# Mutations in a minibinder against a bacterial guanylate cyclase domain-containing protein

Target, a bacterial guanylate cyclase domain-containing protein (possibly a single domain): MLATILFTDIVGSTQMAQQCGDQAWKILLDQHDKVCSEATERYRGRLVNHTGDGVMATFDGPGRGIACAKEIVEKASGLGLDIRCGLHTGECELRGDDAAGVAVHLASRVSTMAGPGDVLVSRTVRDLVSGSGVVFEDRGEHVLKGFSEKWRLYAAT

Starting minibinder, 75 residues: MKNRSVEELYNLYLKKIKGDKDVYISKEEFEKIMSGDDPEEIYLRFLEVMRESGRVSQKLVVTFFSFIEKLEEEQ

Predicted complex (target, then binder):
């Protein structure tokens, strides 16, 4: 199926967990998970799984994926959590609480290139929302682990 | 059980932060946050109060949460 894939990560989560303590960190993670699930539902996405310190979700359109990512970043900042997001649109296969395909790996790699608070997207995603009013900052070409060609990435602003 | 008043806890918090304005909490805010003994409720009230003030940051959250976790370890 064709889908927009979103990955999120909590930046610096390992250090923060060590500094907060187990109970406090569990409370923060529960609040983070609530933010992610509510945002995903609001934008009619499918929350596929929790990736430890983040989530993977799919959307049937890139515009809703970007809007969801921005809401997660904003609301998680209200918890003191710095979120980075990566999005790509491509073919994938949903299998229960998992997804398979090259596009899934690409979206994951895009998220690892993002800075705190970034909603970073592939050129594919940027092009698909062209004319929608979403503004992008060109972040240049990147070599992504597991891919031989360079990928131009953009931050949604 | 804790044997300290909210005012005593606030003074301990101020001593911990040593004047660091980035993690400052007002006495009024601190009193609202510390209105009960249940740590889960304290953490949730902290997030609510600080979000309303617009001053939530990772440093502030870590600083306050570690302060509360240390107090719980003393029981």
């Amino acid at each position: 199926m064709l889908a927009t894939i979103l990955f999120t990560d909590i930046v610096g989560s390992t250090q923060m967990a060590q500094q907060c303590g187990d109970q406090a960190w569990k409370i923060l993670l529960d609040q983070h998970d609530k933010v992610c699930s509510e945002a995903t539902e609001r934008y009619r996405g499918r929350l596929v799984n929790h990736t430890g310190d983040g989530v993977m979700a799919t959307f049937d359109g890139p515009g809703r994926g970007i809007a969801c990512a921005k809401e997660i970043v904003e609301k998680a900042s209200g918890l003191g959590l710095d979120i980075r997001c990566g999005l790509h649109t491509g073919e994938c296969e949903l299998r229960g609480d998992d997804a398979a395909g090259v596009a899934v790996h690409l979206a994951s790699r895009v998220s690892t290139m993002a800075g705190p608070g970034d909603v970073l997207v592939s050129r594919t995603v940027r092009d698909l929302v062209s004319g929608s009013g979403v503004v992008f900052e060109d972040r240049g070409e990147h070599v992504l682990k597991g891919f031989s060609e360079k990928w131009r990435l953009y931050a949604a602003t | 059980m804790k044997n300290r008043s909210v005012e005593e806890l606030y003074n301990l918090y101020l001593k911990k932060i040593k004047g660091d304005k980035d993690v400052y909490i007002s006495k009024e805010e601190f009193e609202k946050i510390m209105s009960g003994d249940d740590p889960e409720e304290i953490y949730l009230r902290f997030l609510e109060v600080m979000r309303e003030s617009g001053r939530v940051s990772q440093k502030l959250v870590v600083t306050f949460f570690s302060f509360i976790e240390k107090l719980e370890e003393e029981q």

The site is a largely nonpolar, helical surface. From binder helix 3, E40, Y43, L44 and L47 cover target Q23, A24, I27, L28, Q31 and L79. Binder loop residue V56 rests on target G78 and L79. From binder helix 4, Q58, V61, V62, F65 and E69 cover target M16, Q19, C20, A24 and L28.

Nothing is measured in a laboratory: all structures and outcomes are computed predictions. Each trial mutates the best design so far, and only improvements are carried forward.

## Trial 1: I25L and V56S

The I25L/V56S variant is predicted to bind about as well as the start. Binder position 25 has no lasting target contact. S56 trades packing on target L79 for hydrogen bonds to the G78 and G80 backbone, possibly an even exchange.

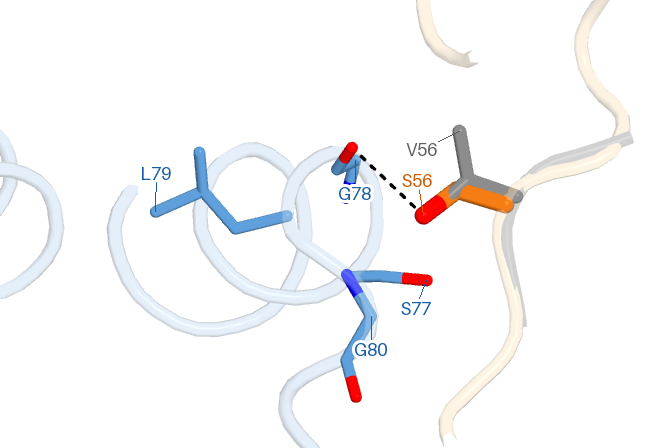
V56S near target G78, L79 and G80, with the old side chain gray, the new one orange and target residues blue. Dashes in these pictures mark polar contacts in a single prediction; some don't hold up in repeat predictions, and the text doesn't count them.

## Trial 2: V62E and E69V

These mutations severely compromise predicted affinity. Binder V62 lies against target M16 and Q19, and binder E69 against target A24, but the variant cannot be placed reliably. A charge beside methionine may be costly, though neither mutation is isolated.

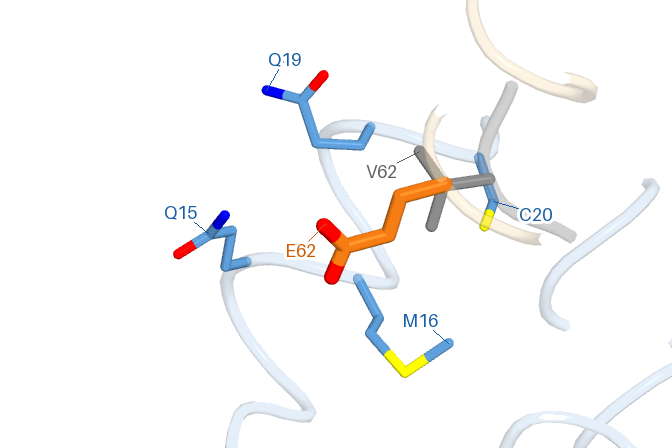
V62E near target M16, Q19 and C20.

## Trial 3: P39L and E69N

Here P39L and E69N raise predicted binding, and both are kept. L39 packs against target Q23, which proline only grazes. N69 gives up target A24 and brushes C20 and G21. Leucine's longer reach may help, but either mutation could be responsible.

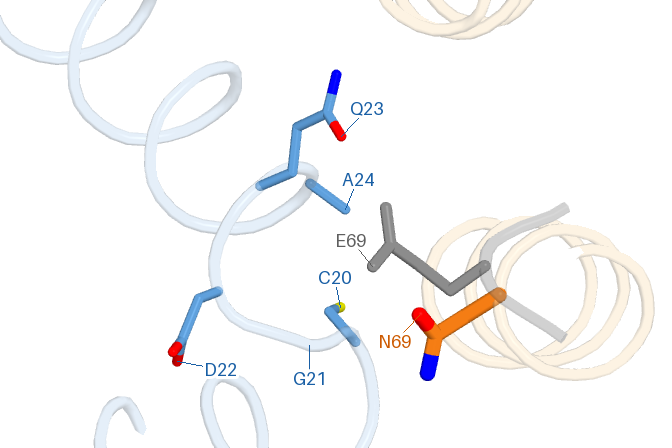
E69N near target C20, G21 and A24.

## Trial 4: V56F and F65L

The V56F/F65L variant is predicted to bind far worse, and its position on the target is uncertain. Phenylalanine might crowd target G78 and L79, or leucine might fail to replace the aromatic ring spanning target C20, A24 and L28.

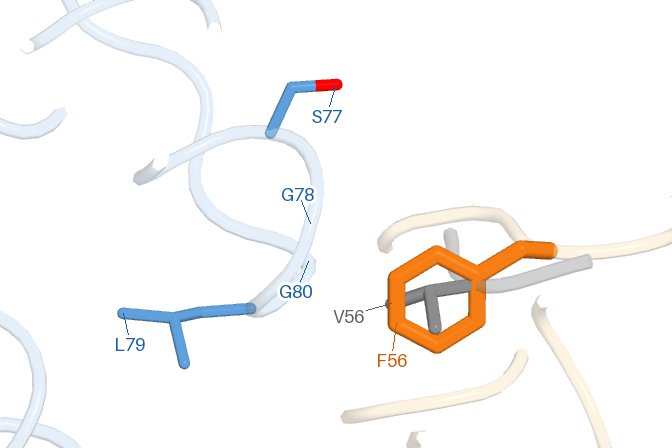
V56F near target G78, L79 and G80.

## Trial 5: N3G

The N3G mutation leaves predicted affinity about the same. Neither residue at this binder loop position engages the target steadily, which probably explains the tolerance.

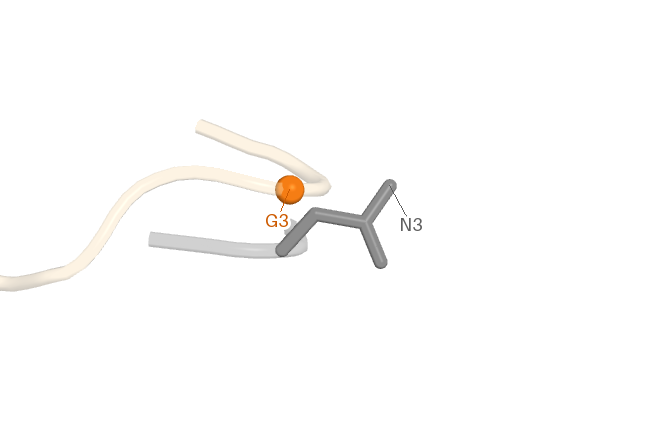
N3G, with no target residue near enough to draw.

## Trial 6: V62T

Here V62T keeps modelled binding steady. Packing on target M16 and Q19 fades to glancing contact with these residues and C20. Threonine is uncharged and shaped like valine, which may suffice.

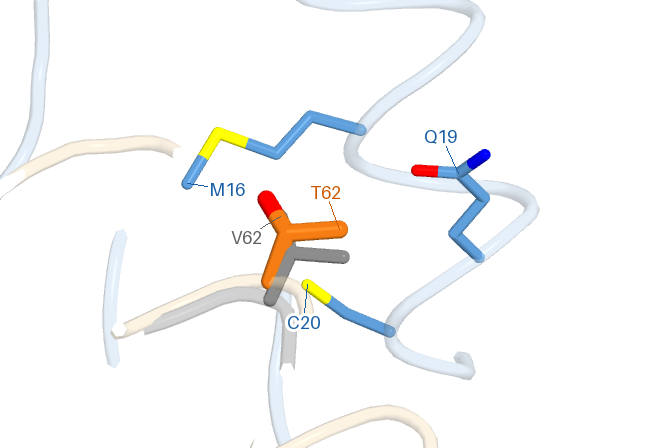
V62T near target M16, Q19 and C20.

## Trial 7: V61F

For the V61F variant, predicted binding is far worse. Valine sits against target M16 and L28, whereas phenylalanine yields no dependable bound structure. The ring is probably too large for this space.

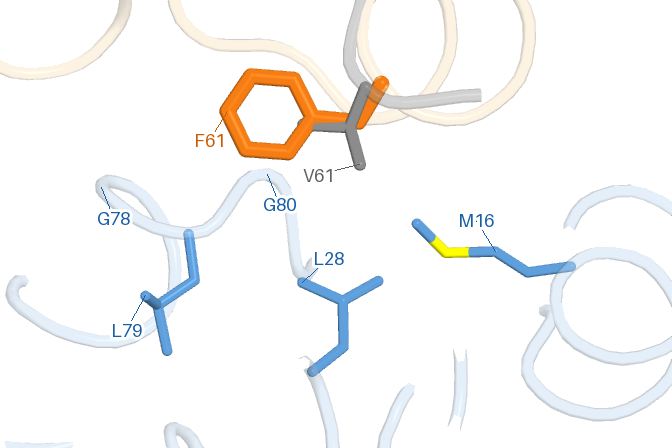
V61F near target M16, L28 and L79.

## Trial 8: Y43Q

The Y43Q mutation spares predicted affinity. Tyrosine's packing on target A24 and I27 gives way to a hydrogen bond with Q23, which may offset the lost nonpolar contact.

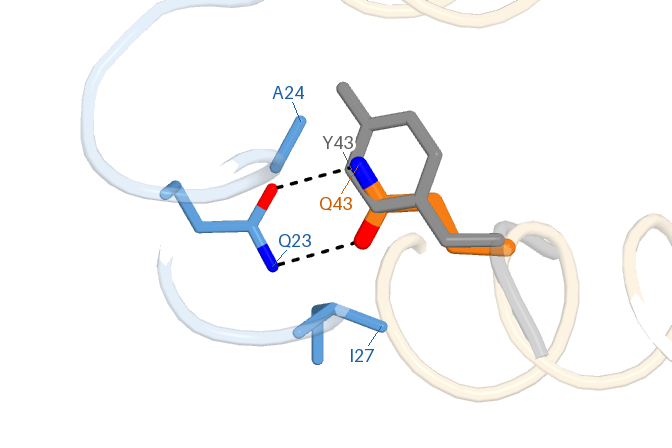
Y43Q near target Q23, A24 and I27.

## Trial 9: Q58I

Here Q58I sharply lowers predicted binding. Isoleucine retains contact with target M16 and adds G80, so packing does not explain the loss. A flexible amide may suit the neighboring target loops better than a branched hydrocarbon.

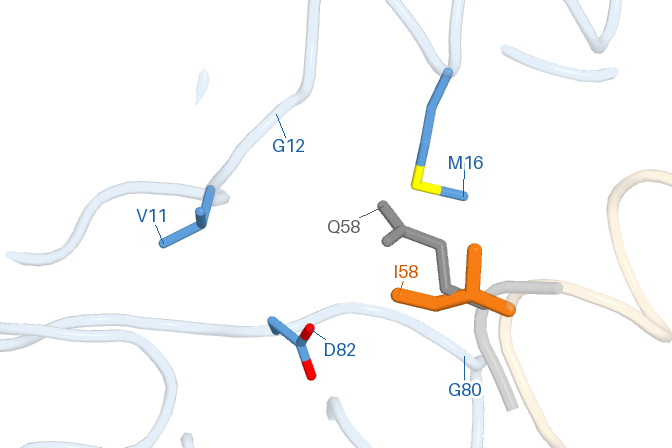
Q58I near target V11, M16, G80 and D82.

## Trial 10: R51I and S57E

The R51I/S57E variant is expected to bind far worse. I51 settles against target G78, which arginine only skims, and binder position 57 stays in marginal contact with target G80. These contacts do not account for the drop, although both mutations make the binder more negative.

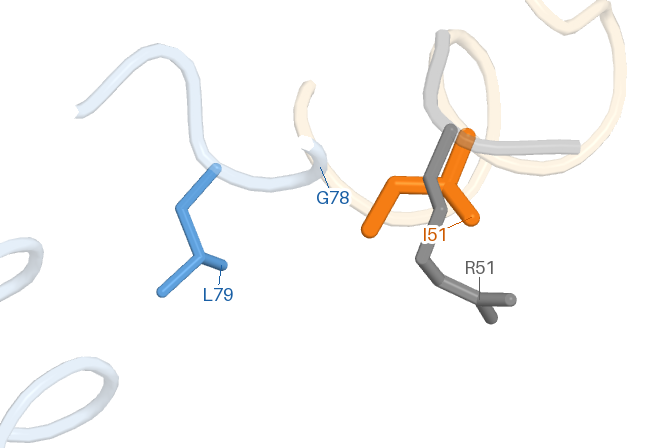
R51I near target G78 and L79.

## Trial 11: S57L and Q58K

The pair severely compromises computed affinity. Binder position 57 still grazes target G80, and K58 still meets target M16, leaving the cause unclear. Lysine adds charge and its side chain cannot accept hydrogen bonds, so it may replace glutamine poorly, but S57L could also contribute.

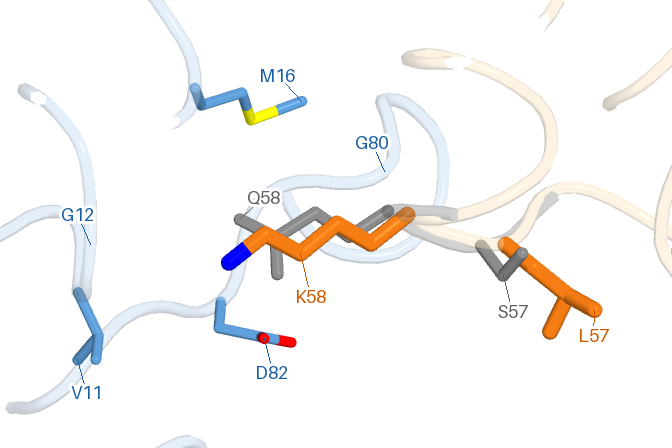
S57L and Q58K near target V11, M16, G80 and D82.

## Trial 12: Y43I

Here Y43I raises predicted binding and is kept. Isoleucine covers target A24 and I27 as tyrosine does, while binder L44 loses contact with target I27. A compact aliphatic group may fit this nonpolar patch better than either tyrosine or glutamine.

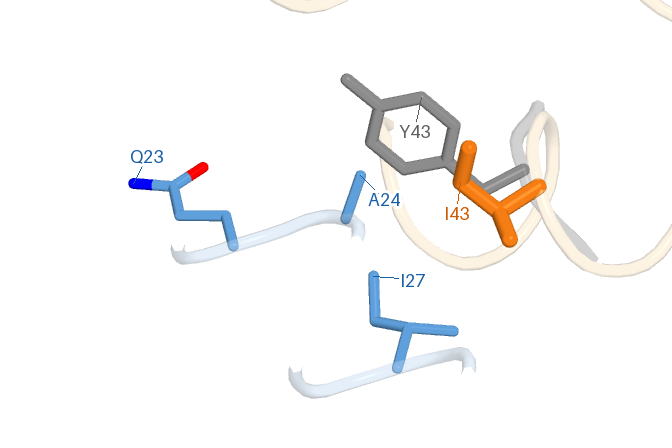
Y43I near target Q23, A24 and I27.

## Trial 13: E40I and R51L

For the E40I/R51L variant, modelled binding is worse. I40 lies on target I27 as glutamate does, and L51, like arginine, hardly reaches target G78. Both mutations replace a charge with hydrocarbon, but the contacts offer no explanation.

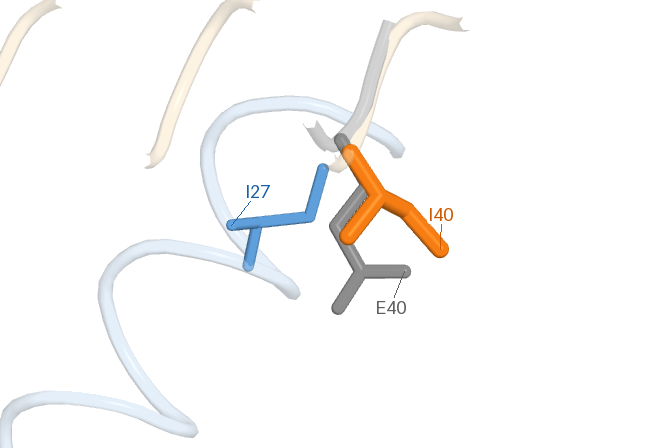
E40I near target I27.

## Trial 14: V56A and N69T

These mutations boost predicted affinity, and both are kept. A56 stays against target G78. N69, by now packed against target C20 and G21, becomes a threonine that hydrogen-bonds to the C20 backbone.

Elsewhere, binder L44 regains target I27. Binder Q58 gains a hydrogen bond to the backbone of target V11, and its own backbone bonds to that of target G80. The smaller alanine may let the loop seat more closely while threonine secures helix 4, but their effects cannot be separated.

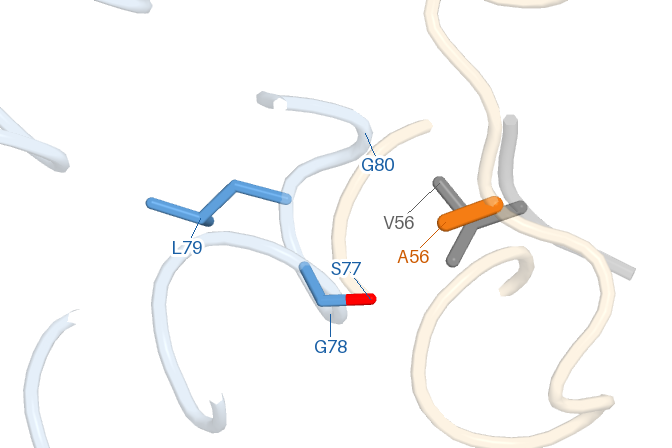
V56A near target G78, L79 and G80.

## Trial 15: A56I and F65W

Here A56I and F65W greatly lower predicted binding. I56 adds contact with target L79 and G80, and binder L47 also reaches L79. However, W65 loses target L28, binder L44 loses target I27, and binder Q58 loses its packing and hydrogen bond with target D82. Either larger side chain could be shifting the interface.

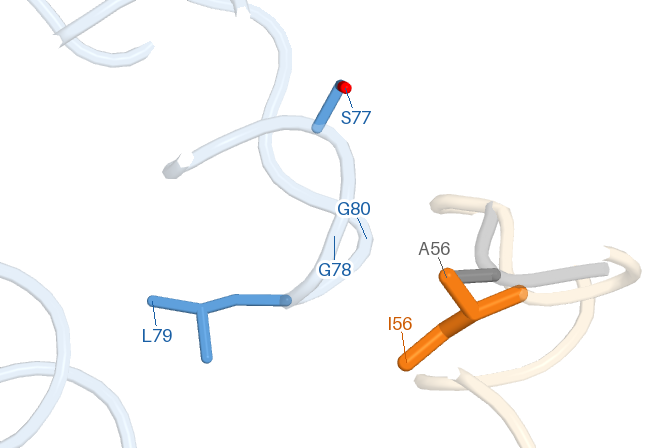
A56I near target G78, L79 and G80.

## Trial 16: E48S and A56L

The E48S/A56L variant is predicted to bind much like the best design so far. Binder position 48 makes no stable target contact, while L56 extends across target G78, L79 and G80. Binder L39 replaces L44 on target I27, binder L47 reaches target L79, and binder R51 hydrogen-bonds to the target G78 backbone.

Position 56 thus appears to tolerate some bulk. This casts suspicion on the F65 mutations in trials 4 and 15, without isolating them.

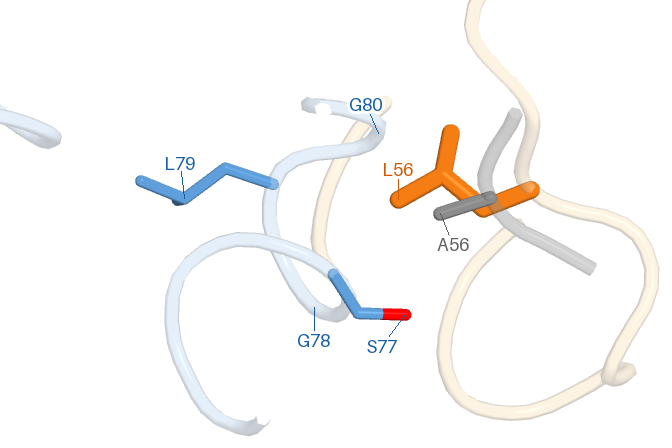
A56L near target G78, L79 and G80.

## Trial 17: L44M and V61A

Together these mutations compromise predicted affinity. M44 holds target Q31 but loses I27. A61 leaves target M16 and only brushes L79, which binder L47 now contacts. Alanine may underfill the space that phenylalanine seems to overfill, though L44M may share the cost.

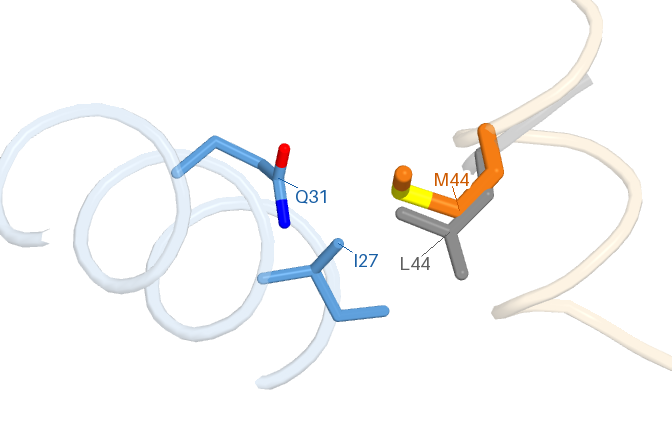
L44M near target I27 and Q31.

## Trial 18: L44V and L47F

Here L44V and L47F lower computed binding steeply. V44 loses target I27 and scarcely reaches Q31. F47 keeps target L28 and adds L79, and binder L39 picks up target I27. Meanwhile, binder Q58 and V61 lose target D82 and M16, respectively. Repacking helix 3 may therefore pull helix 4 out of position.

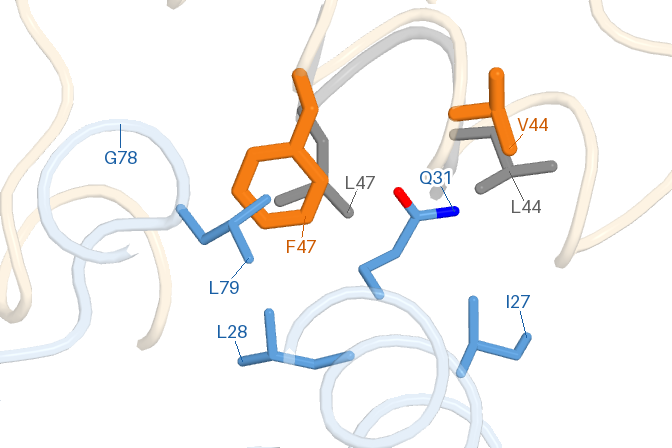
L44V and L47F near target I27, L28, Q31 and L79.

## Trial 19: V62R

The V62R variant is predicted to bind worse. Arginine preserves packing on target M16 and Q19 and adds a hydrogen bond to Q19, so lost contact is not the evident cause. Given the results with threonine and glutamate, this position may prefer a small, uncharged residue.

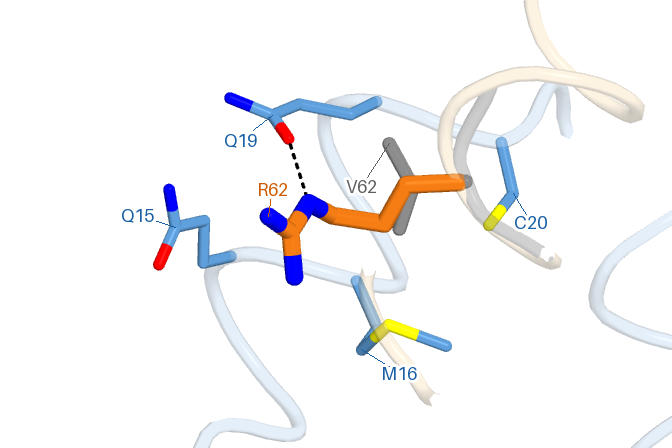
V62R near target M16, Q19 and C20.

## The final design: P39L, Y43I, V56A and E69T

The best design overall is: MKNRSVEELYNLYLKKIKGDKDVYISKEEFEKIMSGDDLEEIILRFLEVMRESGRASQKLVVTFFSFITKLEEEQ

It combines the mutations kept in trials 3, 12 and 14, with position 69 passing through asparagine to threonine. Its interface is modelled with confidence, and its predicted binding is far better than the starting design's.

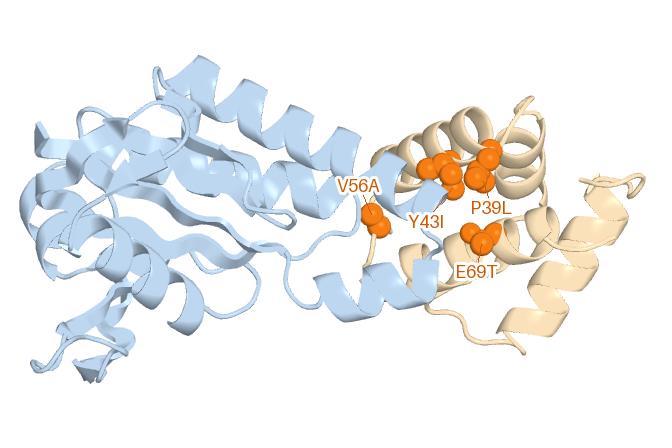
The final complex, with the target pale blue, the binder pale orange and side chains that differ from the start as orange spheres.

## What this target wants from a binder

The predictions favor aliphatic side chains along binder helix 3. L39, I43, L44 and L47 cover the target helix from Q23 to Q31, with I43 the only gain traced to a single mutation.

On helix 4, they favor Q58, which lies against target M16 and hydrogen-bonds to the backbone at V11, G80 and D82. They also favor valine at binder position 61, a small uncharged residue at 62, and phenylalanine at 65 across target C20, A24 and L28. Threonine at 69, bonded to the target C20 backbone, is favored together with alanine at 56, although that loop position also accepts serine and leucine.

The predictions argue against an aromatic ring at 61, isoleucine at 58 and arginine at 62. Paired mutations also suggest caution in replacing binder E40, L44, L47, R51, S57 or F65. Extra contact alone does not reliably improve predicted binding, and the less favorable designs include those that gain packing while loosening binder Q58 from the target loop.